# Fitting a minibinder to SdhE

Our target is SdhE from Kangiella, an assembly factor that helps attach FAD to succinate dehydrogenase. The site is a largely hydrophobic surface formed by several helices and their neighboring loops.

Here is the target: MTDEQLKKLHWASRRGMLELDVVLIPYLEEEACQFDDAKSAEYATFLEQDDPDLYAWIMGYETPKPEFEGFVIAIKEFINKKIK

And here is our starting minibinder, 77 residues long: MSSLIESLLERIIYAAVNGEDYERVIDMILFIVENPKFKKALKKFKPKIKEKKDSMNPDELYKYLSKEAKEIIKELN

Backbone model:
């Protein structure tokens, strides 16, 4: 991914909901920063979703949009891999 | 121990000290995390915050919760 894309993802990972920062920032710093250009663009679209939607998907209150399901699963798996 | 556990606990303490919704932060972490030792520690941590946040100023609360968090980290290591 380009430096400009990474910078945009960094800004987008800082949310109004503190609970989202807790998982999105470490996921970007350790996993998503390594995405290729195509996956980085898809992830940018994921981060454009509203905080209430992201929260509901991560908490399992609502089913993620199909295009974002993989990111929700990967974020939760990342957290658990780090907290064995 | 993972730096993520330390980061998660620091985020909870930050929320509690600044009068933010630390319970929502804990509830999300409890939902995501599968490790039974960490889940158990967080379930005990939550009521300790509730008991102390109204009786301690921010500096006292920070020191108290930081000490409790260090004990959690020791138990998980």
């Amino acid at each position: 991914m380009t430096d400009e894309q990474l910078k945009k993802l960094h800004w987008a990972s800082r949310r109004g909901m503190l609970e989202l920062d807790v998982v999105l920032i470490p996921y970007l710093e350790e996993e998503a920063c390594q995405f290729d250009d195509a996956k980085s663009a898809e992830y940018a679209t994921f981060l454009e979703q509203d905080d209430p939607d992201l929260y509901a998907w991560i908490m399992g209150y609502e089913t993620p949009k199909p295009e974002f399901e993989g990111f929700v699963i990967a974020i939760k798996e990342f957290i658990n891999k780090k907290i064995k | 121990m993972s730096s993520l556990i330390e980061s998660l606990l620091e985020r909870i303490i930050y929320a509690a000290v600044n009068g933010e919704d630390y319970e929502r932060v804990i509830d999300m972490i409890l939902f995501i995390v599968e490790n039974p030792k960490f889940k158990k520690a967080l379930k005990k941590f939550k009521p300790k915050i509730k008991e102390k946040k109204d009786s301690m100023n921010p500096d006292e609360l920070y020191k108290y919760l930081s000490k409790e968090a260090k004990e959690i980290i020791k138990e998980l290591n």

Nothing here is measured: every structure and every effect on binding is a computed prediction. Each variant is built on the running best and compared with it.

## The loop after helix 2 and the helical face

We begin with V33D, in the loop after binder helix 2, where Val33 rests on the target's Ile83. This variant is predicted to be a far weaker binder than the starting design. It finds no reliable placement on the target, plausibly because a carboxylate is costly to bury against isoleucine.

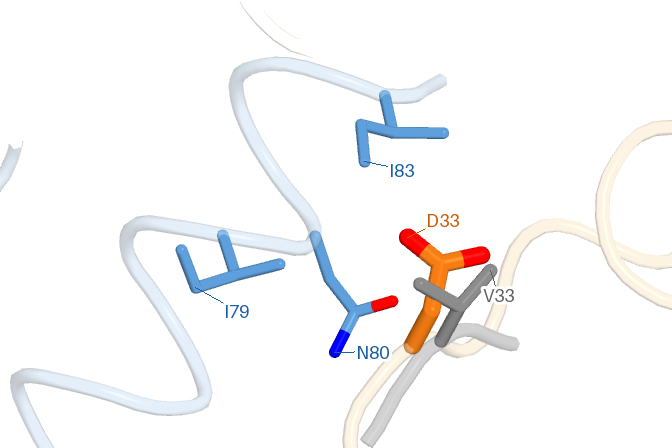
V33D laid onto the earlier design's pose, with the old side chain gray, the new one orange, and target Ile79, Asn80 and Ile83 blue. In every panel, a dashed line is a polar contact in that particular model; the text goes by what most predictions agree on, which may be fewer bonds.

Next is A15L+R24M. In helix 1, Ala15 grazes target Leu18; in helix 2, Arg24 forms a salt bridge with target Glu19. The predicted outcome is a wash, so we keep neither change. Leu15 still only grazes Leu18, while Met24 lies against Glu19, suggesting that the salt bridge is dispensable.

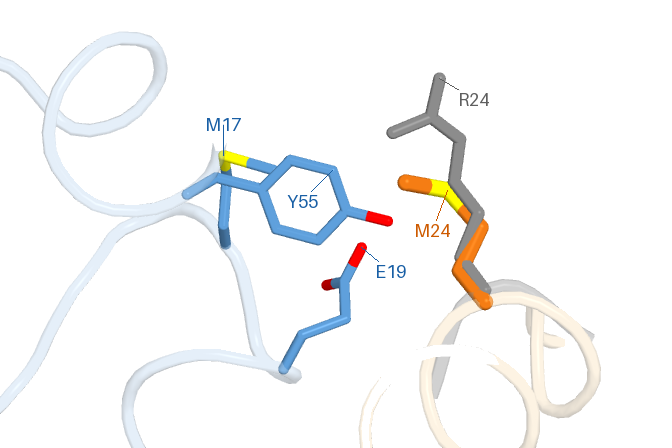
R24M beside target Met17, Glu19 and Tyr55.

Now consider M28E+E34M. Met28 nestles among target Glu19, Val23, Tyr55, Ile58 and Met59, while loop residue Glu34 touches target Asn80 and makes a backbone hydrogen bond to it. Together, these changes severely impair modelled binding. No dependable pose emerges. I suspect the charge placed in a greasy pocket, although the pair cannot separate the two effects.

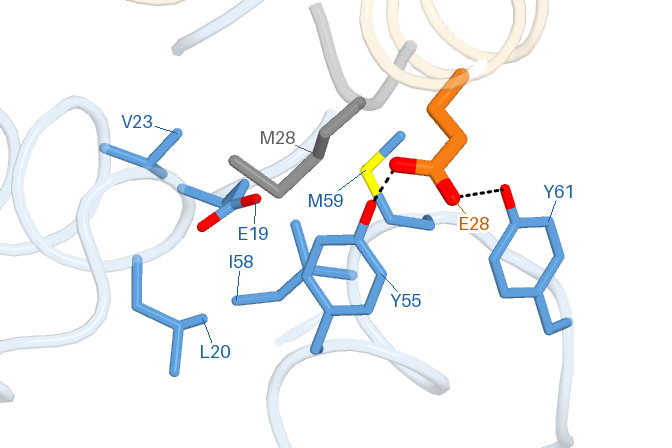
M28E among target Glu19, Val23, Tyr55, Ile58 and Met59.

## Helix 1 and the loop that follows

E20R reverses a charge in the loop before helix 2, where Glu20 brushes target Leu18. The variant is predicted to bind more strongly than the running best, and we carry it forward. Arg20 only skims target Gly16 and Leu18, so contacts explain little. Perhaps a positive charge suits the neighborhood of target Glu19.

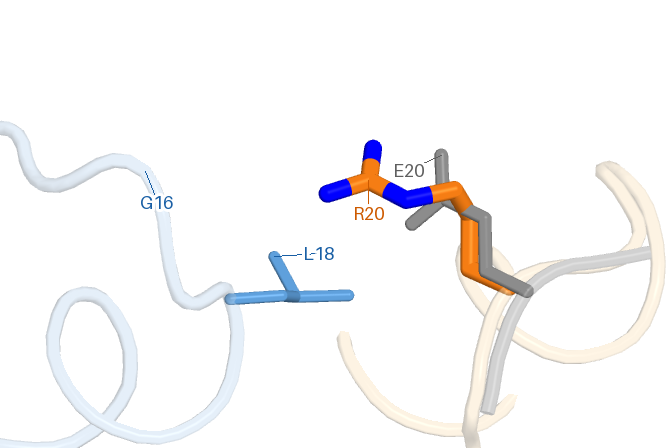
E20R near target Gly16 and Leu18.

With L8F we move into helix 1, where Leu8 now just reaches target Val22 and Ile83. The computed outcome is a gain, and this change stays too. Phe8 sits against both residues and against target Ile79; the larger ring probably fills hydrophobic space that leucine leaves open.

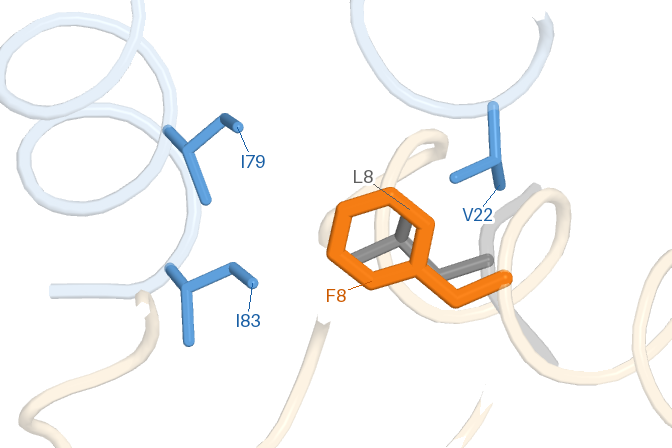
L8F with target Val22, Ile79 and Ile83.

## Facing the target's Glu19 and its tail

Take R24K+E34T. At this point Arg24 touches target Tyr55 as well as bridging to Glu19, and Glu34 lies against target Asn80. The pair impairs predicted binding. Lys24 touches Glu19 without the bridge, while Thr34 keeps the backbone bond and adds another hydrogen bond to Asn80. Either change could be responsible.

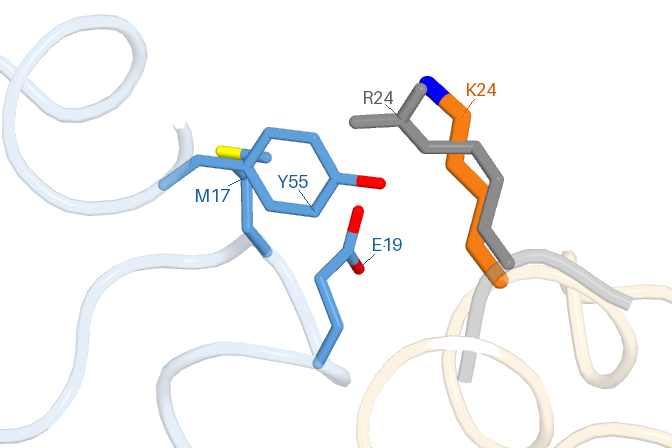
R24K beside target Met17, Glu19 and Tyr55.

E34I alters only that loop glutamate beside target Asn80. This variant is expected to be a much weaker binder than the running best. Ile34 preserves the Asn80 contacts, though binder Asn35 stops leaning on target Lys84. That seems little for so large a loss; a hydrophobic, beta-branched side chain may suit this loop poorly.

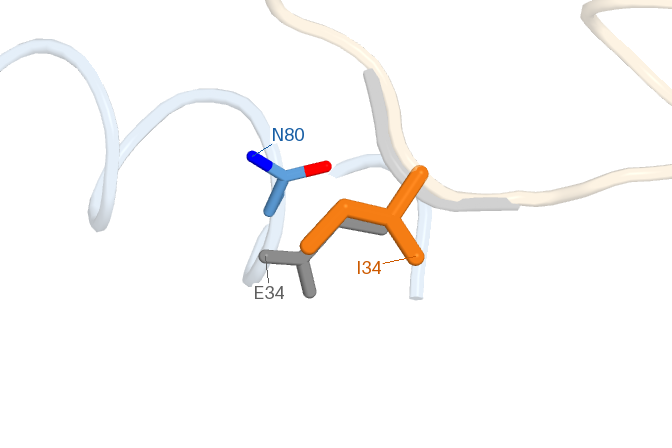
E34I next to target Asn80.

V33E returns us to the valine on target Ile83. Against the running best, the modelled outcome is a heavy loss. As with aspartate, the binder cannot be placed with confidence, suggesting that this spot rejects a negative charge at either side-chain length.

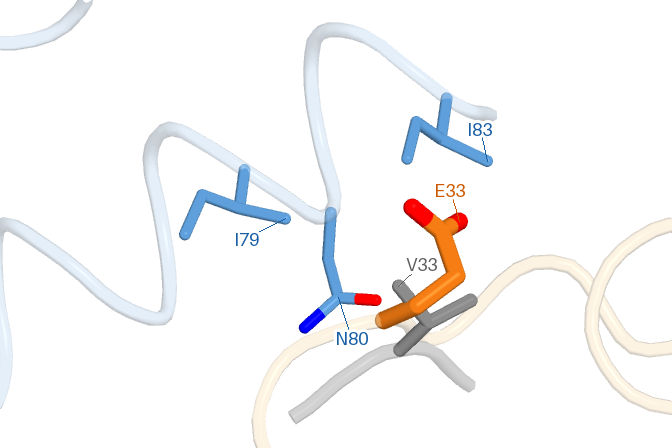
V33E laid onto the earlier design's pose, near target Ile79, Asn80 and Ile83.

R24A+N35S shortens both the arginine at target Glu19 and Tyr55 and the loop asparagine on target Ile83 and Lys84. It has no appreciable effect on predicted binding and is set aside. Ala24 still touches Glu19, and Ser35 keeps both neighbors while hydrogen bonding to the Lys84 backbone. Again the salt bridge looks optional, though new contacts may compensate.

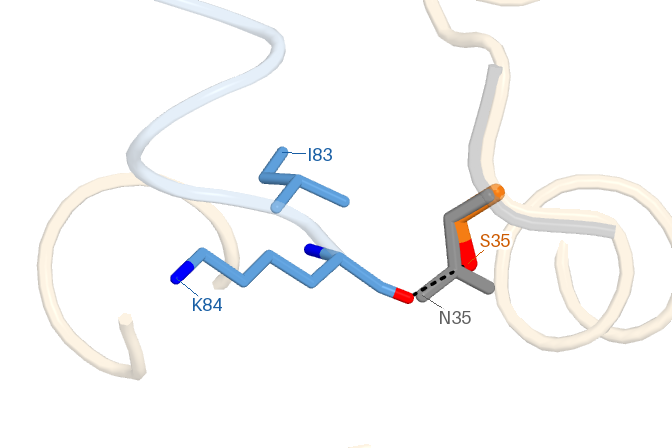
N35S with target Ile83 and Lys84.

## Along helices 1 and 2

V25L+F31V changes two residues in helix 2: Val25, on target Leu18 and Glu19, and Phe31, on target Met59. The variant is predicted to be a stronger binder and becomes the running best. Both new residues keep the same partners, while binder Met28 loses touch with target Ile58. These contacts do not explain the gain, and neither change can claim it alone.

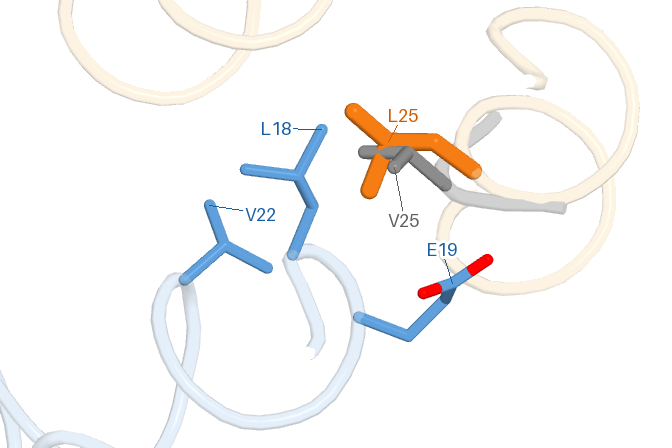
V25L with target Leu18, Glu19 and Val22.

R11A trims a helix 1 arginine that lies on target Val22. The computed outcome is a gain, which we keep. Ala11 makes only glancing contact with target Leu18 and Val22, so the benefit may come from removing a bulky charge beside a hydrophobic patch.

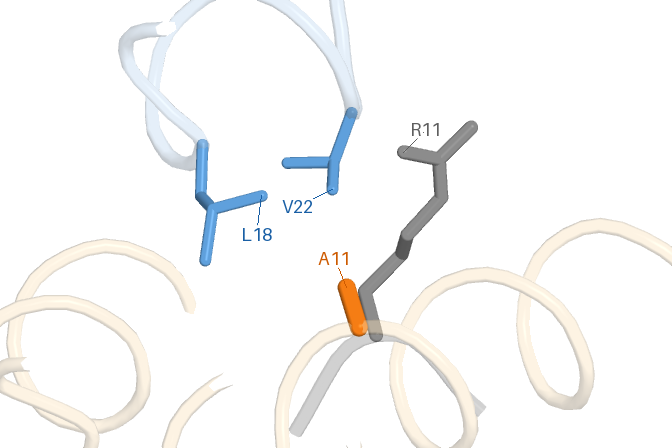
R11A near target Leu18 and Val22.

Now for L4A+L25F+N35D. Leu4, in helix 1, contacts target Pro26, Ile79, Lys82 and Ile83; Leu25 meets target Leu18 and Glu19; and Asn35 touches target Ile83 and Lys84, bonding to the latter's backbone. The combination greatly impairs predicted binding. Ala4 retains only Lys82 and Asp35 only Ile83, although Phe25 adds target Val22. Binder Tyr14 and Arg20 also come off Leu18. Lost packing at position 4 is one plausible cause among several.

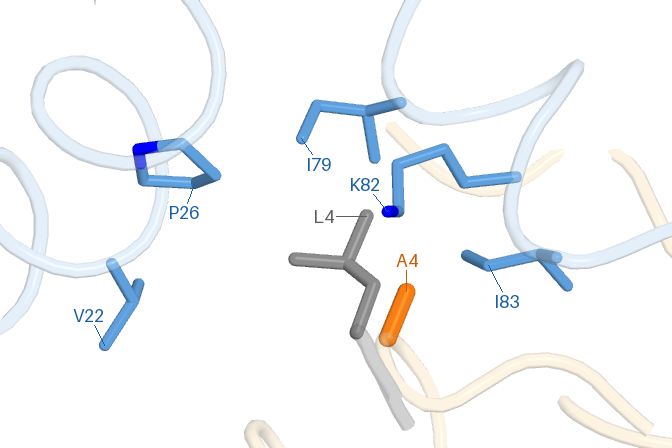
L4A among target Pro26, Ile79, Lys82 and Ile83.

## The pocket at helix 2 and the binder's N-terminus

In R24G+M28F+E34P, the outgoing residues are Arg24, bridging to target Glu19; Met28, now on target Glu19, Tyr55 and Met59; and Glu34, at target Asn80. This variant is modelled as a weaker binder than the running best. Phe28 adds target Val23 and Ile58, but Gly24 hardly reaches Glu19, and binder positions 32 and 34 lose their backbone bonds to Asn80. Glycine may loosen the helix, and proline, lacking an amide hydrogen, may disrupt the loop's bonding.

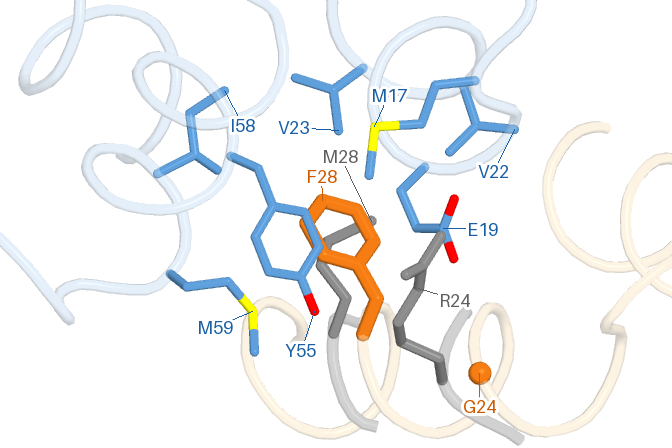
M28F and R24G with target Glu19, Val23, Tyr55, Ile58 and Met59.

M1S+S2N+M28F combines the same pocket change with two at the N-terminus, where Met1 has no lasting target contact and Ser2 touches target Lys82 and bonds to its backbone. The predicted outcome is a gain, and all three go forward. Ser1 brushes Lys82, Asn2 has no consistent partner, and Phe28 again adds Val23 and Ile58. A fuller pocket is the likeliest reason, perhaps masked in the previous variant, but M28F is never tested alone.

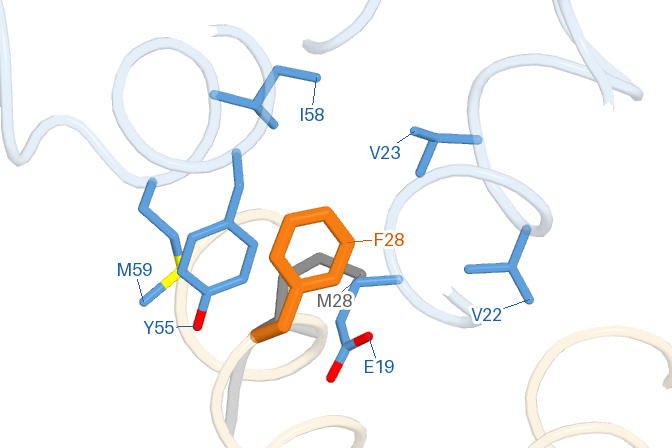
M28F among target Glu19, Val23, Tyr55, Ile58 and Met59.

## Around the target's Ile79 and Ile83

F8Y adds a hydroxyl to the ring now resting on target Val22, Val23, Ile79 and Ile83. It leaves computed binding essentially unchanged, so Phe8 stays. Tyr8 gains a hydrogen bond to the Val22 backbone and gives up Val23, possibly an even trade.

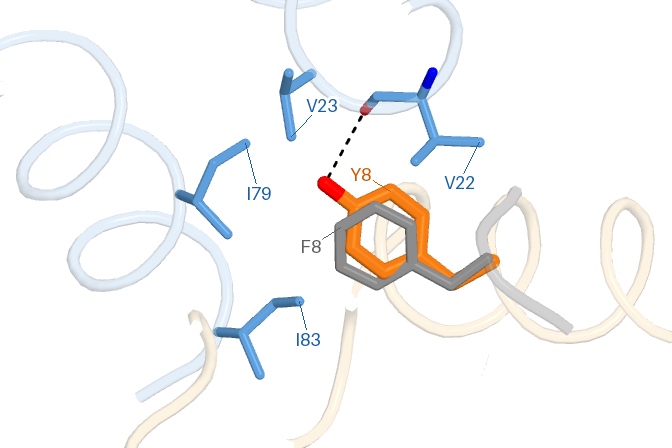
F8Y with target Val22, Val23, Ile79 and Ile83.

I32V shortens the isoleucine ending helix 2, which touches target Ile79 and makes a backbone bond to Asn80. The variant is predicted to bind about as well as the running best, and we retain Ile32. Valine preserves both interactions, so the extra carbon seems to matter little.

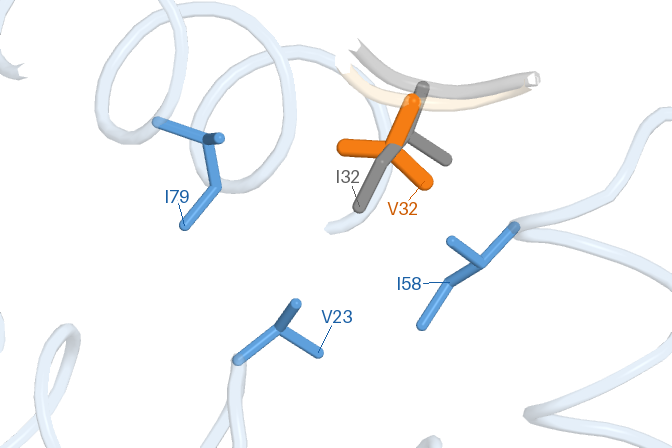
I32V near target Val23, Ile58 and Ile79.

I5N+E34K replaces Ile5, in helix 1 against target Ile83, and Glu34, at target Asn80. The modelled outcome is a wash, and neither is kept. Asn5 still meets Ile83 and adds a hydrogen bond to the backbone of target Lys84, while Lys34 maintains the Asn80 contacts. Position 34 apparently need not be negative.

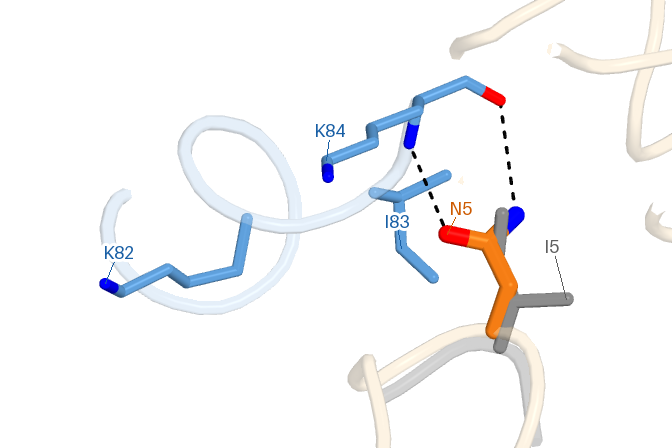
I5N beside target Lys82, Ile83 and Lys84.

## The whole interface

The overall best carries M1S+S2N+L8F+R11A+E20R+V25L+M28F+F31V. It is predicted to bind far better than the start, with a confidently modelled interface.

Its sequence is: SNSLIESFLEAIIYAAVNGRDYERLIDFILVIVENPKFKKALKKFKPKIKEKKDSMNPDELYKYLSKEAKEIIKELN

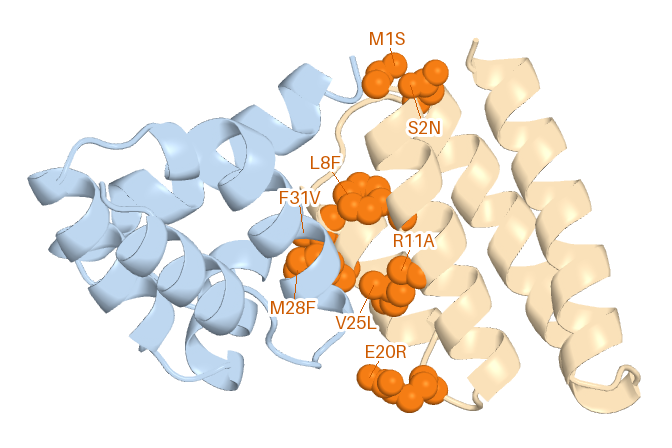
The final complex, with the target pale blue, the binder pale orange, and side chains that differ from the start as orange spheres.

So what does SdhE want? The predictions favor a hydrophobic face built around two aromatic rings: binder position 8 against target Val22, Val23, Ile79 and Ile83, and probably position 28 in the pocket by target Tyr55, Ile58 and Met59. The binder's Leu4, Leu25, Val31, Ile32 and Val33 supply aliphatic packing around them.

At the edges, they favor alanine over arginine at binder position 11 and arginine over glutamate at 20. Position 34 seems to suit a long polar side chain of either charge, with the backbone bonds to target Asn80 intact, while the salt bridge from position 24 appears optional.

They argue most clearly against acids at binder position 33 and isoleucine at 34. More tentatively, because these come with other changes, they disfavor an acid at 28, alanine at 4, glycine at 24, and threonine or proline at 34.